Side-chain changes in an antibody Fv modelled against an ACB domain-containing protein

The target, an ACB domain-containing protein: MSDLETKFKAAAEEVNKLTTKPNNEELLSLYAHFKQATKGQDRGERPGFMDFKARAKYDAWAALGTMTSKEAMEKYIEIVEDLKKKYPINAST

The starting binder, an antibody Fv: VH: QVQLVQSGAEVKKPGASVKVSCKAFGYTFLFYAIHWVRQAPGQGLEWVGWIDIIFDSINYAQKFQGRVTMTRDTSISTAYMELSRLRSDDTAVYYCARLATKYEPDDIWGQGTMVTVSS VL: DIQMTQSPSSVSASVGDRVTIACRASESISDDLNWYQQRPGKAPQLLIYAASSLQSGVPSRFSGSGSGTDFTLTINSLQPEDFATYYCQQEFSLPLTFGGGTKLEIK

This is the structural model for those sequences.
């Protein structure tokens, strides 16, 4: 469909090809923008205190507030491009 | 299409080790934990453990502590489970799964890998 | 570890029947309970999460209820594809644990 949506899908596929696993903060940011782009503010209930990993993912997403799907896609693509500079991708795949 | 594809069936002798692979397709592998669940013939489901990819953390059921190792290679979207010092009662189908949670309700299961341990 | 006890272990029923399966946790798990269906030779498949929430694509004849320690899966008006084994599973704490299963057989 849109050029932006095509680039977003391509970026999502490329992130699986990174040769080194990004750190926790980079992955949480990537996750948050992906969820904002695809689910917006339809976040459900914040995870309970005892499930700190699910809570960290939820909180990163919730911090994006009212960011639009378009803005989230643009940021996601930008983050992936920055990560590719830091962590080369597996070109053979 | 979103799926988990596991390596093929294995036949092992008691005392040996087995390593089962689980490759993810069609979703962002980096975001979600991989669980391993086994099922002995005619028996119920038993959780073996999990590896959380974002936090790179691992938990094993106590029964398997010291014999199981769960790893991942994010460059090829693949998780692994290795079980050592095999015994006949380790004979089971081993599933990898992205399990649903209250907060992320989609589940994805691999097709299962039969591991037969026979003397 | 939280023990999950399912009853009955098996049930024979006919197409069109209503079936109820019980699951009891050894300690409170709030509503952190899932129900899975497993057809012969297949991987399990999620039906119900958070005790009562129907997974996308699951027919409305399936329903779940309960909280705390006592949970129920109900299947209204059984269909031929519903003859399978059903498992409850708690996600309140690690290790994750499953009930022993309930095999639903055609009468």
């Amino acid at each position: 469909m849109s050029d932006l949506e095509t680039k977003f899908k391509a970026a999502a596929e490329e992130v699986n090809k990174l040769t080194t696993k990004p750190n926790n903060e980079e992955l949480l940011s990537l996750y948050a923008h992906f969820k904002q782009a695809t689910k917006g503010q339809d976040r459900g209930e914040r995870p309970g205190f005892m499930d700190f990993k699910a809570r960290a993912k939820y909180d990163a997403w919730a911090a994006l507030g009212t960011m639009t799907s378009k803005e989230a896609m643009e940021k996601y693509i930008e983050i992936v491009e920055d990560l590719k500079k830091k962590y080369p991708i597996n070109a053979s795949t | 299409q979103v799926q988990l594809v596991q390596s093929g069936a294995e036949v092992k002798k008691p005392g040996a080790s087995v390593k089962v692979s689980c490759k993810a397709f069609g979703y962002t592998f980096l975001f979600y934990a991989i669980h391993w669940v086994r099922q002995a013939p005619g028996q119920g489901l038993e959780w073996v453990g999990w590896i959380d990819i974002i936090f790179d953390s691992i938990n094993y059921a106590q029964k398997f502590q010291g014999r199981v190792t769960m790893t991942r290679d994010t460059s090829i979207s693949t998780a692994y489970m290795e079980l050592s010092r095999l015994r006949s009662d380790d004979t089971a189908v081993y599933y990898c799964a992205r399990l649903a949670t209250k907060y992320e309700p989609d589940d994805i299961w691999g097709q299962g890998t039969m591991v037969t341990v026979s003397s | 570890d939280i023990q999950m006890t399912q009853s009955p272990s098996s049930v024979s029923a006919s197409v069109g029947d209503r079936v109820t399966i019980a699951c009891r946790a050894s300690e409170s798990i709030s509503d952190d309970l899932n129900w899975y269906q497993q057809r012969p030779g297949k991987a399990p498949q999620l039906l119900i999460y958070a005790a009562s929430s129907l997974q996308s694509g699951v027919p409305s004849r399936f329903s779940g209820s309960g909280s705390g320690t006592d949970f129920t899966l109900t299947i209204n008006s059984l269909q031929p594809e519903d003859f399978a084994t059903y498992y409850c599973q708690q996600e309140f704490s690690l290790p994750l644990t499953f009930g022993g299963g309930t095999k639903l057989e055609i009468k």

The site is largely helical. It offers a hydrophobic patch (Val15, Leu27, Leu28, Leu30, Tyr31 and Phe34), the positive charges of Lys21, Lys53 and Lys57, and a loop bearing Pro47 and Asp51. In the starting design, CDR-H1 lies on the patch and hydrogen-bonds to Asn16, CDR-H2 stretches from Lys21 to Lys53, and CDR-H3 meets Tyr31 and Pro47.

Binder residues carry H: or L: for the heavy or light chain, and target residues have no prefix. Numbering is sequential along each chain and follows no antibody scheme. Every structure and every effect on binding described here is computed, not measured. Each mutant is made from the running best, initially the starting design, and compared with it.

Mutant 1. The model suggests that H:D52N/H:D56S leaves affinity for the target far lower than before. In CDR-H2, H:Asp52 rests against Lys53 and H:Asp56 against Lys21. With both acids neutralized, the binder cannot be placed reliably on the target. Lost attraction to the lysines is a plausible cause, although the two changes cannot be judged separately.

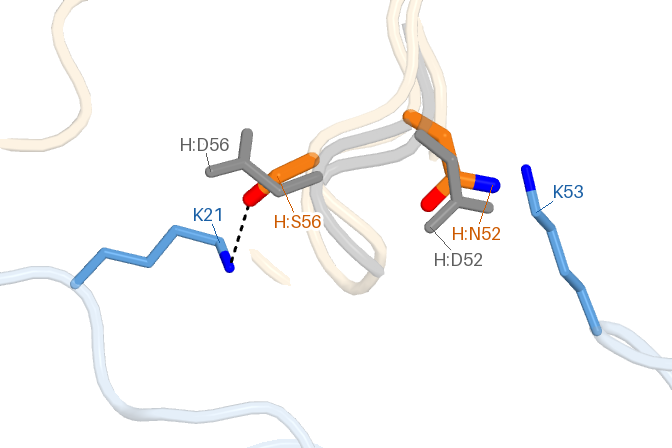
H:D52N/H:D56S with Lys21 and Lys53, showing old side chains in gray, new ones in orange and target residues in blue. Only one of the repeated predictions is pictured each time, with dashes for its possible hydrogen bonds; the discussion ignores those that don't recur across predictions.

Mutant 2. With H:F31L in place, the target is predicted to be engaged less well than by the running best. H:Phe31, in CDR-H1, spans Leu30, Tyr31 and Phe34 while its backbone hydrogen-bonds to Lys57. Leucine keeps that bond but trades Phe34 for Leu27, and framework residue H:Thr74 leaves Lys21. The aromatic part of the patch may prefer a broad ring to a smaller aliphatic group.

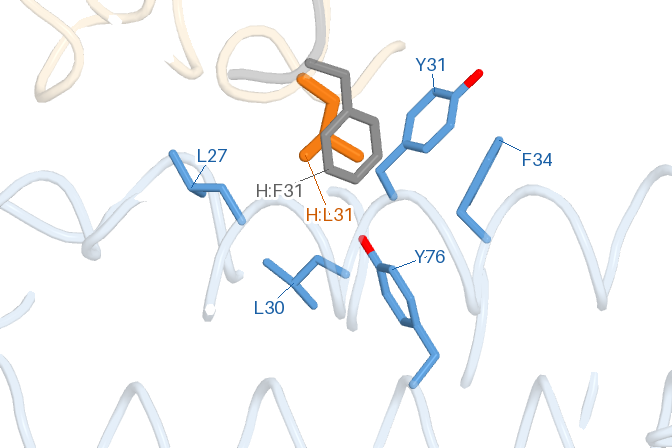
H:F31L among Leu27, Leu30, Tyr31, Phe34 and Tyr76.

Mutant 3. H:D52E is expected to make the Fv a far weaker binder. The contact of H:Asp52 with Lys53 gives way to a complex with no well-defined arrangement. Glutamate keeps the charge and adds only a methylene group, which suggests that this position has little room for extra length.

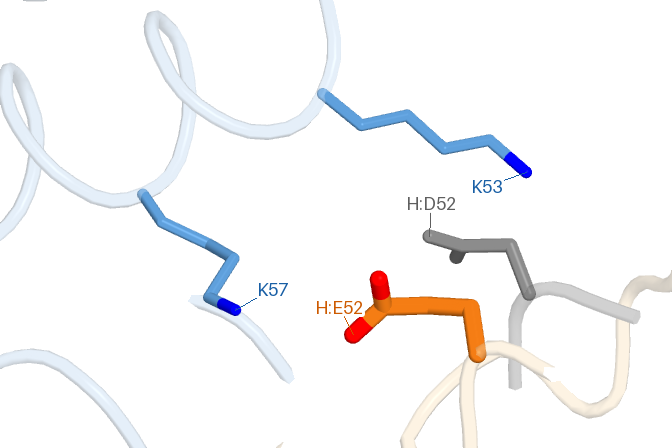
H:D52E beside Lys53 and Lys57.

Mutant 4. Versus the running best, H:F31I is predicted to bind worse. Isoleucine still meets Tyr31 and Phe34, but loses Leu30 and the backbone bond to Lys57, while H:Asp56 and H:Thr74 come away from Lys21. New contacts from H:Thr28 to Val15 and Tyr76, and a salt bridge from H:Asp106 to Lys39, do not compensate. Like leucine, isoleucine seems unable to cover the surface that phenylalanine does.

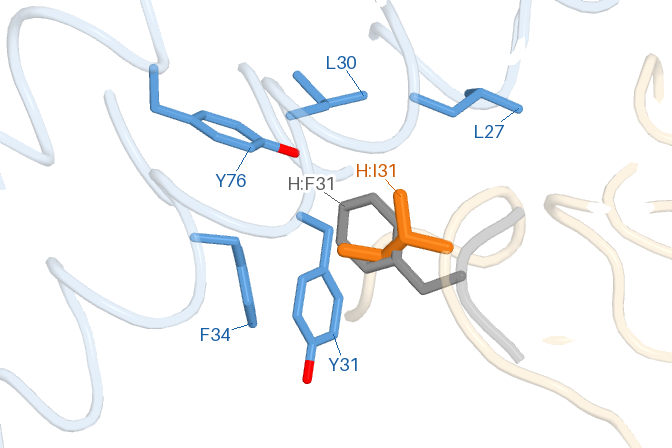
H:F31I among Leu27, Leu30, Tyr31, Phe34 and Tyr76.

Mutant 5. The model suggests that H:Y27L/H:Y103D lowers affinity greatly. Beforehand, H:Tyr27 in CDR-H1 bonds to Asn16 through its backbone, and H:Tyr103 in CDR-H3 lies against Pro47 and Ala54. The mutant has no dependable modelled position. A carboxylate would be a poor partner for those nonpolar residues, but the change at H:Tyr27 may contribute too.

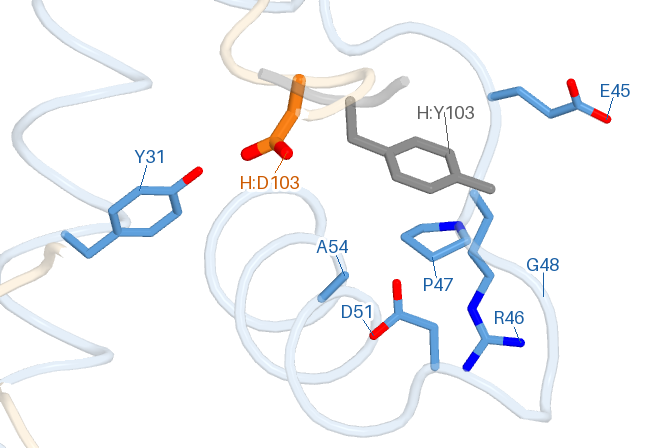
H:Y103D, overlaid on the earlier design's pose, near Pro47, Asp51 and Ala54.

Mutant 6. With H:T28W/H:S57Y in place, predicted engagement of the target is far poorer. H:Thr28 in CDR-H1 only grazes Ala12, Val15 and Asn16, whereas H:Ser57 in CDR-H2 touches Lys53 and hydrogen-bonds to it. With large rings at both positions, the geometry of the complex becomes uncertain. Crowding at either could be responsible.

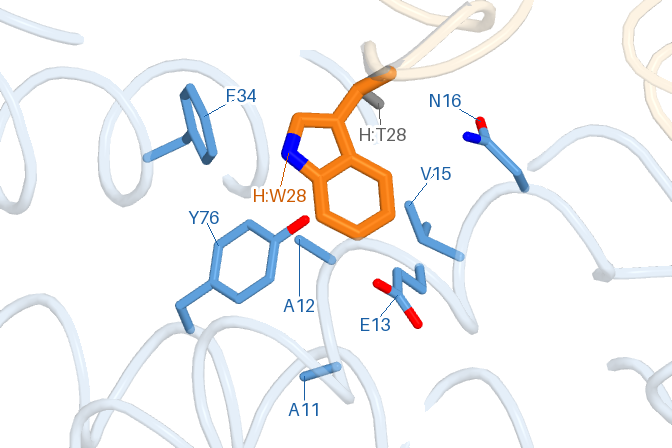
H:T28W, overlaid on the earlier design's pose, near Ala12, Val15, Asn16 and Phe34.

Mutant 7. H:T28V is expected to make the Fv a far stronger binder. Valine replaces the threonine hydroxyl with a methyl group, and a glancing contact with Ala12 becomes close packing. This nonpolar stretch of helix probably favors a hydrophobic group that adds little bulk. The gain comes even though H:Glu104 loses its salt bridge to Lys57 and its packing against Tyr31. This mutant becomes the running best.

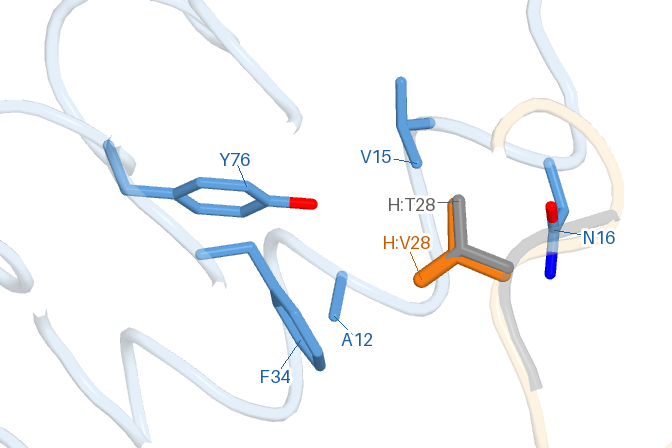
H:T28V beside Ala12, Val15, Asn16, Phe34 and Tyr76.

Mutant 8. Versus the running best, H:D56R is computed to bind far worse. H:Asp56 now forms a salt bridge with Lys21 as well as lying against it. Arginine reverses the charge, and no convincing complex emerges. Repulsion from the lysine is the simplest reading.

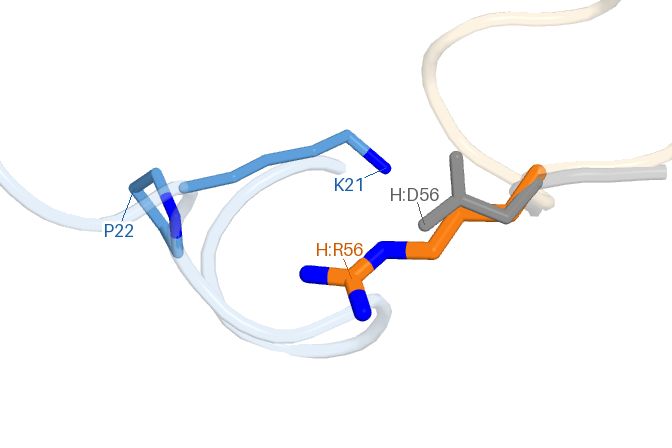
H:D56R beside Lys21 and Pro22.

Mutant 9. The model suggests that H:E104Q leaves affinity much lower than before. In the running best, H:Glu104 of CDR-H3 hydrogen-bonds to Tyr31 and pairs with Lys35. Glutamine merely brushes both. Since the two side chains are nearly the same shape, the negative charge appears to be what sustains these interactions.

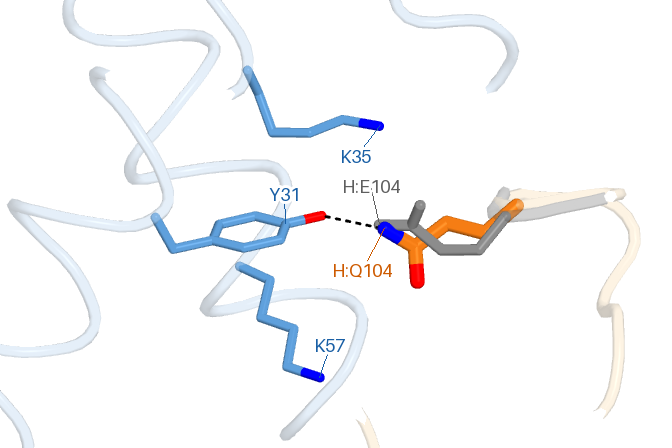
H:E104Q with Tyr31, Lys35 and Lys57.

Mutant 10. With H:S57E in place, the target is predicted to be engaged better than by the running best. The side chain stays against Lys53, and its hydrogen bond becomes a salt bridge, the likely source of the gain. Elsewhere, H:Trp50 reaches Lys53 and H:Tyr103 hydrogen-bonds to Asp51, while H:Glu104 releases Lys35. The change is carried forward with H:T28V.

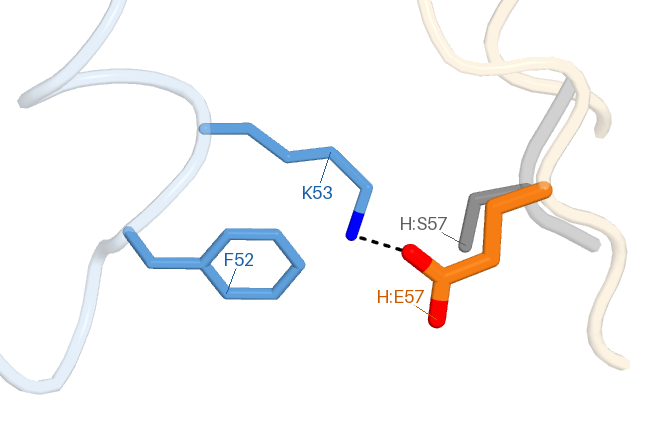
H:S57E beside Phe52 and Lys53.

Mutant 11. H:I54F/L:D32R makes the Fv a stronger predicted binder. In CDR-H2, H:Phe54 keeps the isoleucine's backbone bond to Lys21 and its contacts with Leu27, Leu28 and Lys57, and extends to Tyr31. In CDR-L1, L:Asp32 has no lasting partner, whereas L:Arg32 forms a salt bridge with Asp51. Among other shifts, H:Val28 reaches Phe34, H:Asp52 pairs with Lys53, and H:Ile53 loses its backbone bond to Lys21. Fuller coverage of the patch and the new charge pairing could each help, and neither change is tested alone. Both enter the running best.

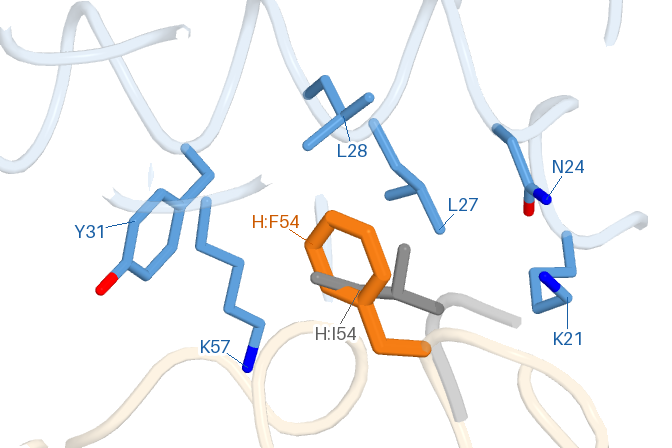
H:I54F with Lys21, Leu27, Leu28, Tyr31 and Lys57.

Mutant 12. Versus the running best, H:F29N/H:Y103H is predicted to bind much worse. In CDR-H1, H:Asn29 keeps the backbone bond to Asn16 and also leans against that residue. H:His103 retains Pro47 and Ala54 but loses Asp51. Meanwhile H:Val28 leaves Val15, H:Leu30 leaves Pro22, and the bridge from H:Asp52 to Lys53 breaks, although H:Ile53 and H:Thr74 gain hydrogen bonds. One or both of the smaller, more polar side chains may unsettle the fit of the loops.

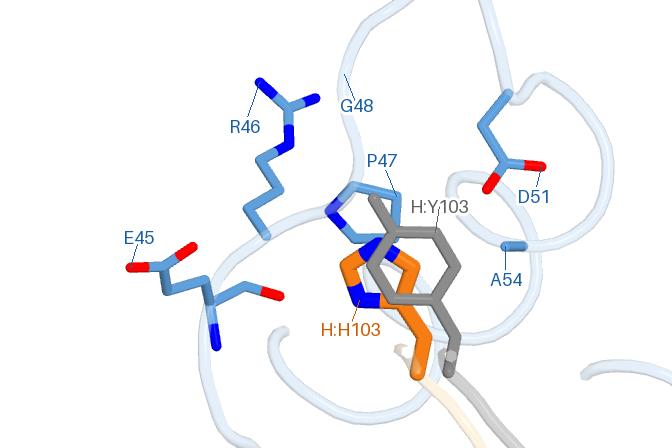
H:Y103H near Glu45, Pro47, Asp51 and Ala54.

Mutant 13. The model suggests that H:L30M/H:D56W lowers affinity. In CDR-H1, H:Met30 keeps the leucine's contacts with Val15 and Pro22 but exchanges Leu27 for Lys21. H:Trp56 gives up the salt bridge to Lys21 and finds no stable partner. Framework residues H:Thr74 and H:Ser75 also lose their bonds to the Leu18 backbone. A cost for removing the acid would agree with mutants 1 and 8, though the methionine may share the blame.

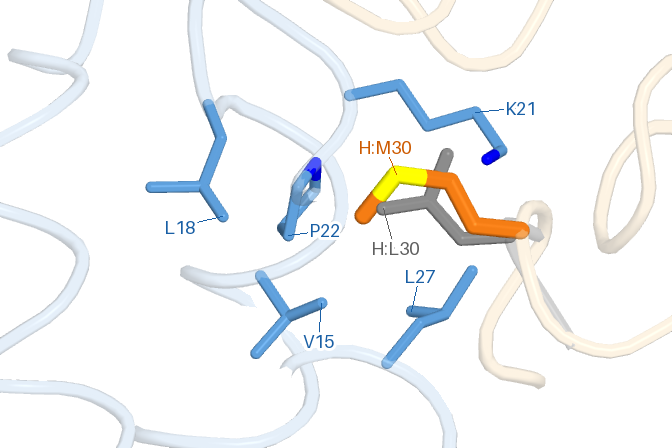
H:L30M among Val15, Leu18, Lys21, Pro22 and Leu27.

Mutant 14. With H:Y27R in place, modelled engagement is worse than with the running best. Both residues bond to Asn16 through the backbone, so direct contacts do not explain the result. The effect may be indirect: H:Thr74 and H:Ser75 detach from Leu18 and H:Thr74 from Lys21, while H:Val28 gains Ala12 and H:Ile53 bonds to Lys21.

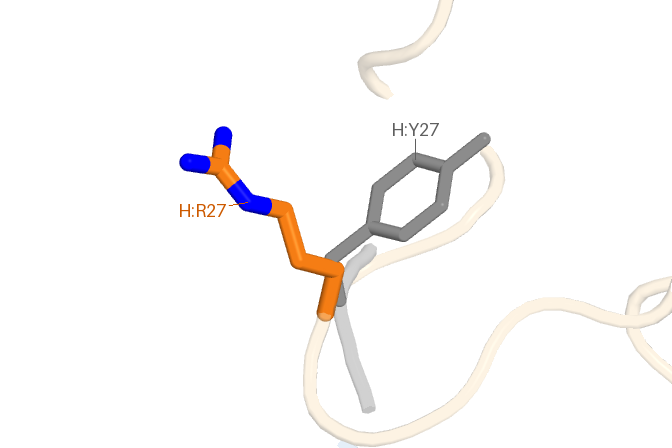
H:Y27R, with no target residue near enough to be drawn.

Mutant 15. H:Y103W is expected to leave the Fv about as good a binder as before. Tryptophan preserves the contacts with Pro47, Asp51 and Ala54 and adds a hydrogen bond to the Glu45 backbone. Against this, the framework bonds to Leu18 disappear and H:Arg72 approaches the like charge of Lys21. Gains and losses may cancel, and the running best keeps its tyrosine.

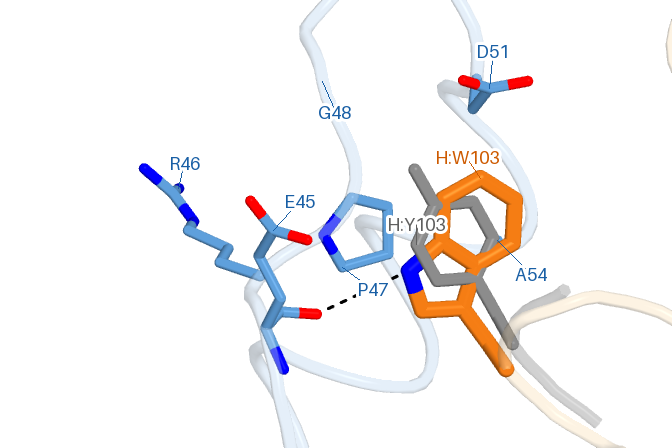
H:Y103W near Glu45, Pro47, Asp51 and Ala54.

Mutant 16. Versus the running best, H:I53M/H:F54Y is computed to bind worse. H:Ile53 in CDR-H2 scarcely reaches Lys21, whereas H:Met53 makes a backbone bond to it, and H:Tyr54 keeps all the phenylalanine's partners. The losses fall on H:Leu30, which parts from Val15, Pro22 and Leu27 and meets Lys21 instead. That displacement may outweigh new contacts by H:Phe31 and H:Tyr103, but it cannot be assigned to either change alone.

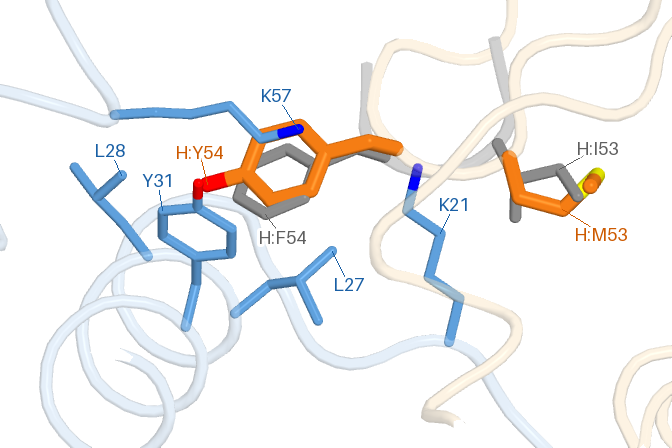
H:I53M/H:F54Y with Lys21, Leu27, Leu28, Tyr31 and Lys57.

The best design overall is mutant 11, which carries H:T28V/H:I54F/H:S57E/L:D32R. Its interface is modelled with confidence, and it is predicted to bind far better than the start.

Its sequence is: VH: QVQLVQSGAEVKKPGASVKVSCKAFGYVFLFYAIHWVRQAPGQGLEWVGWIDIFFDEINYAQKFQGRVTMTRDTSISTAYMELSRLRSDDTAVYYCARLATKYEPDDIWGQGTMVTVSS VL: DIQMTQSPSSVSASVGDRVTIACRASESISDRLNWYQQRPGKAPQLLIYAASSLQSGVPSRFSGSGSGTDFTLTINSLQPEDFATYYCQQEFSLPLTFGGGTKLEIK

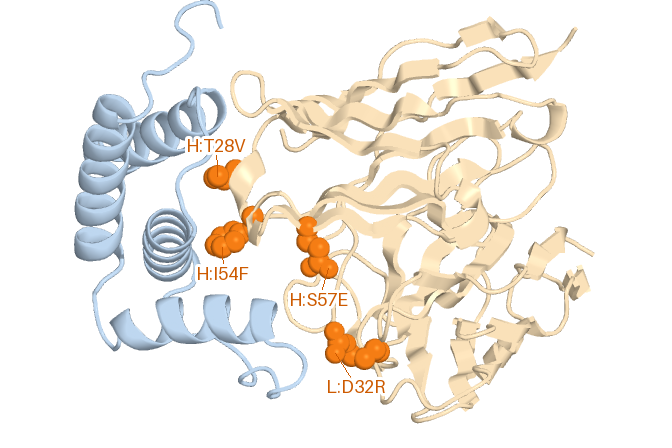
The final complex, with the target in pale blue, the binder in pale orange and the side chains that differ from the start as orange spheres.

For this target, the predictions favor a closely fitted hydrophobic center bordered by complementary charges. The center consists of small, nonpolar H:Val28 against Val15 and Phe34, H:Leu30 against Val15, Pro22 and Leu27, and the rings of H:Phe31 and H:Phe54 around Tyr31. A large aromatic residue at H:103, either tyrosine or tryptophan, suits Pro47 and Ala54. Hydrogen bonds involving backbone atoms tie the binder to Asn16, Leu18 and Lys21.

At the border, the predictions favor acids facing the lysines: the short H:Asp52 and the longer H:Glu57 at Lys53, H:Asp56 at Lys21, and H:Glu104 at Lys57, where it also bonds to Tyr31. L:Arg32 complements Asp51, although its benefit is seen only together with H:Phe54. The predictions disfavor neutralizing or reversing these acids, lengthening H:Asp52, replacing H:Phe31 with a branched aliphatic residue, and putting arginine at H:27. On the weaker evidence of paired changes, they also advise against bulky rings at H:28 and H:57 and smaller polar residues at H:29 and H:103.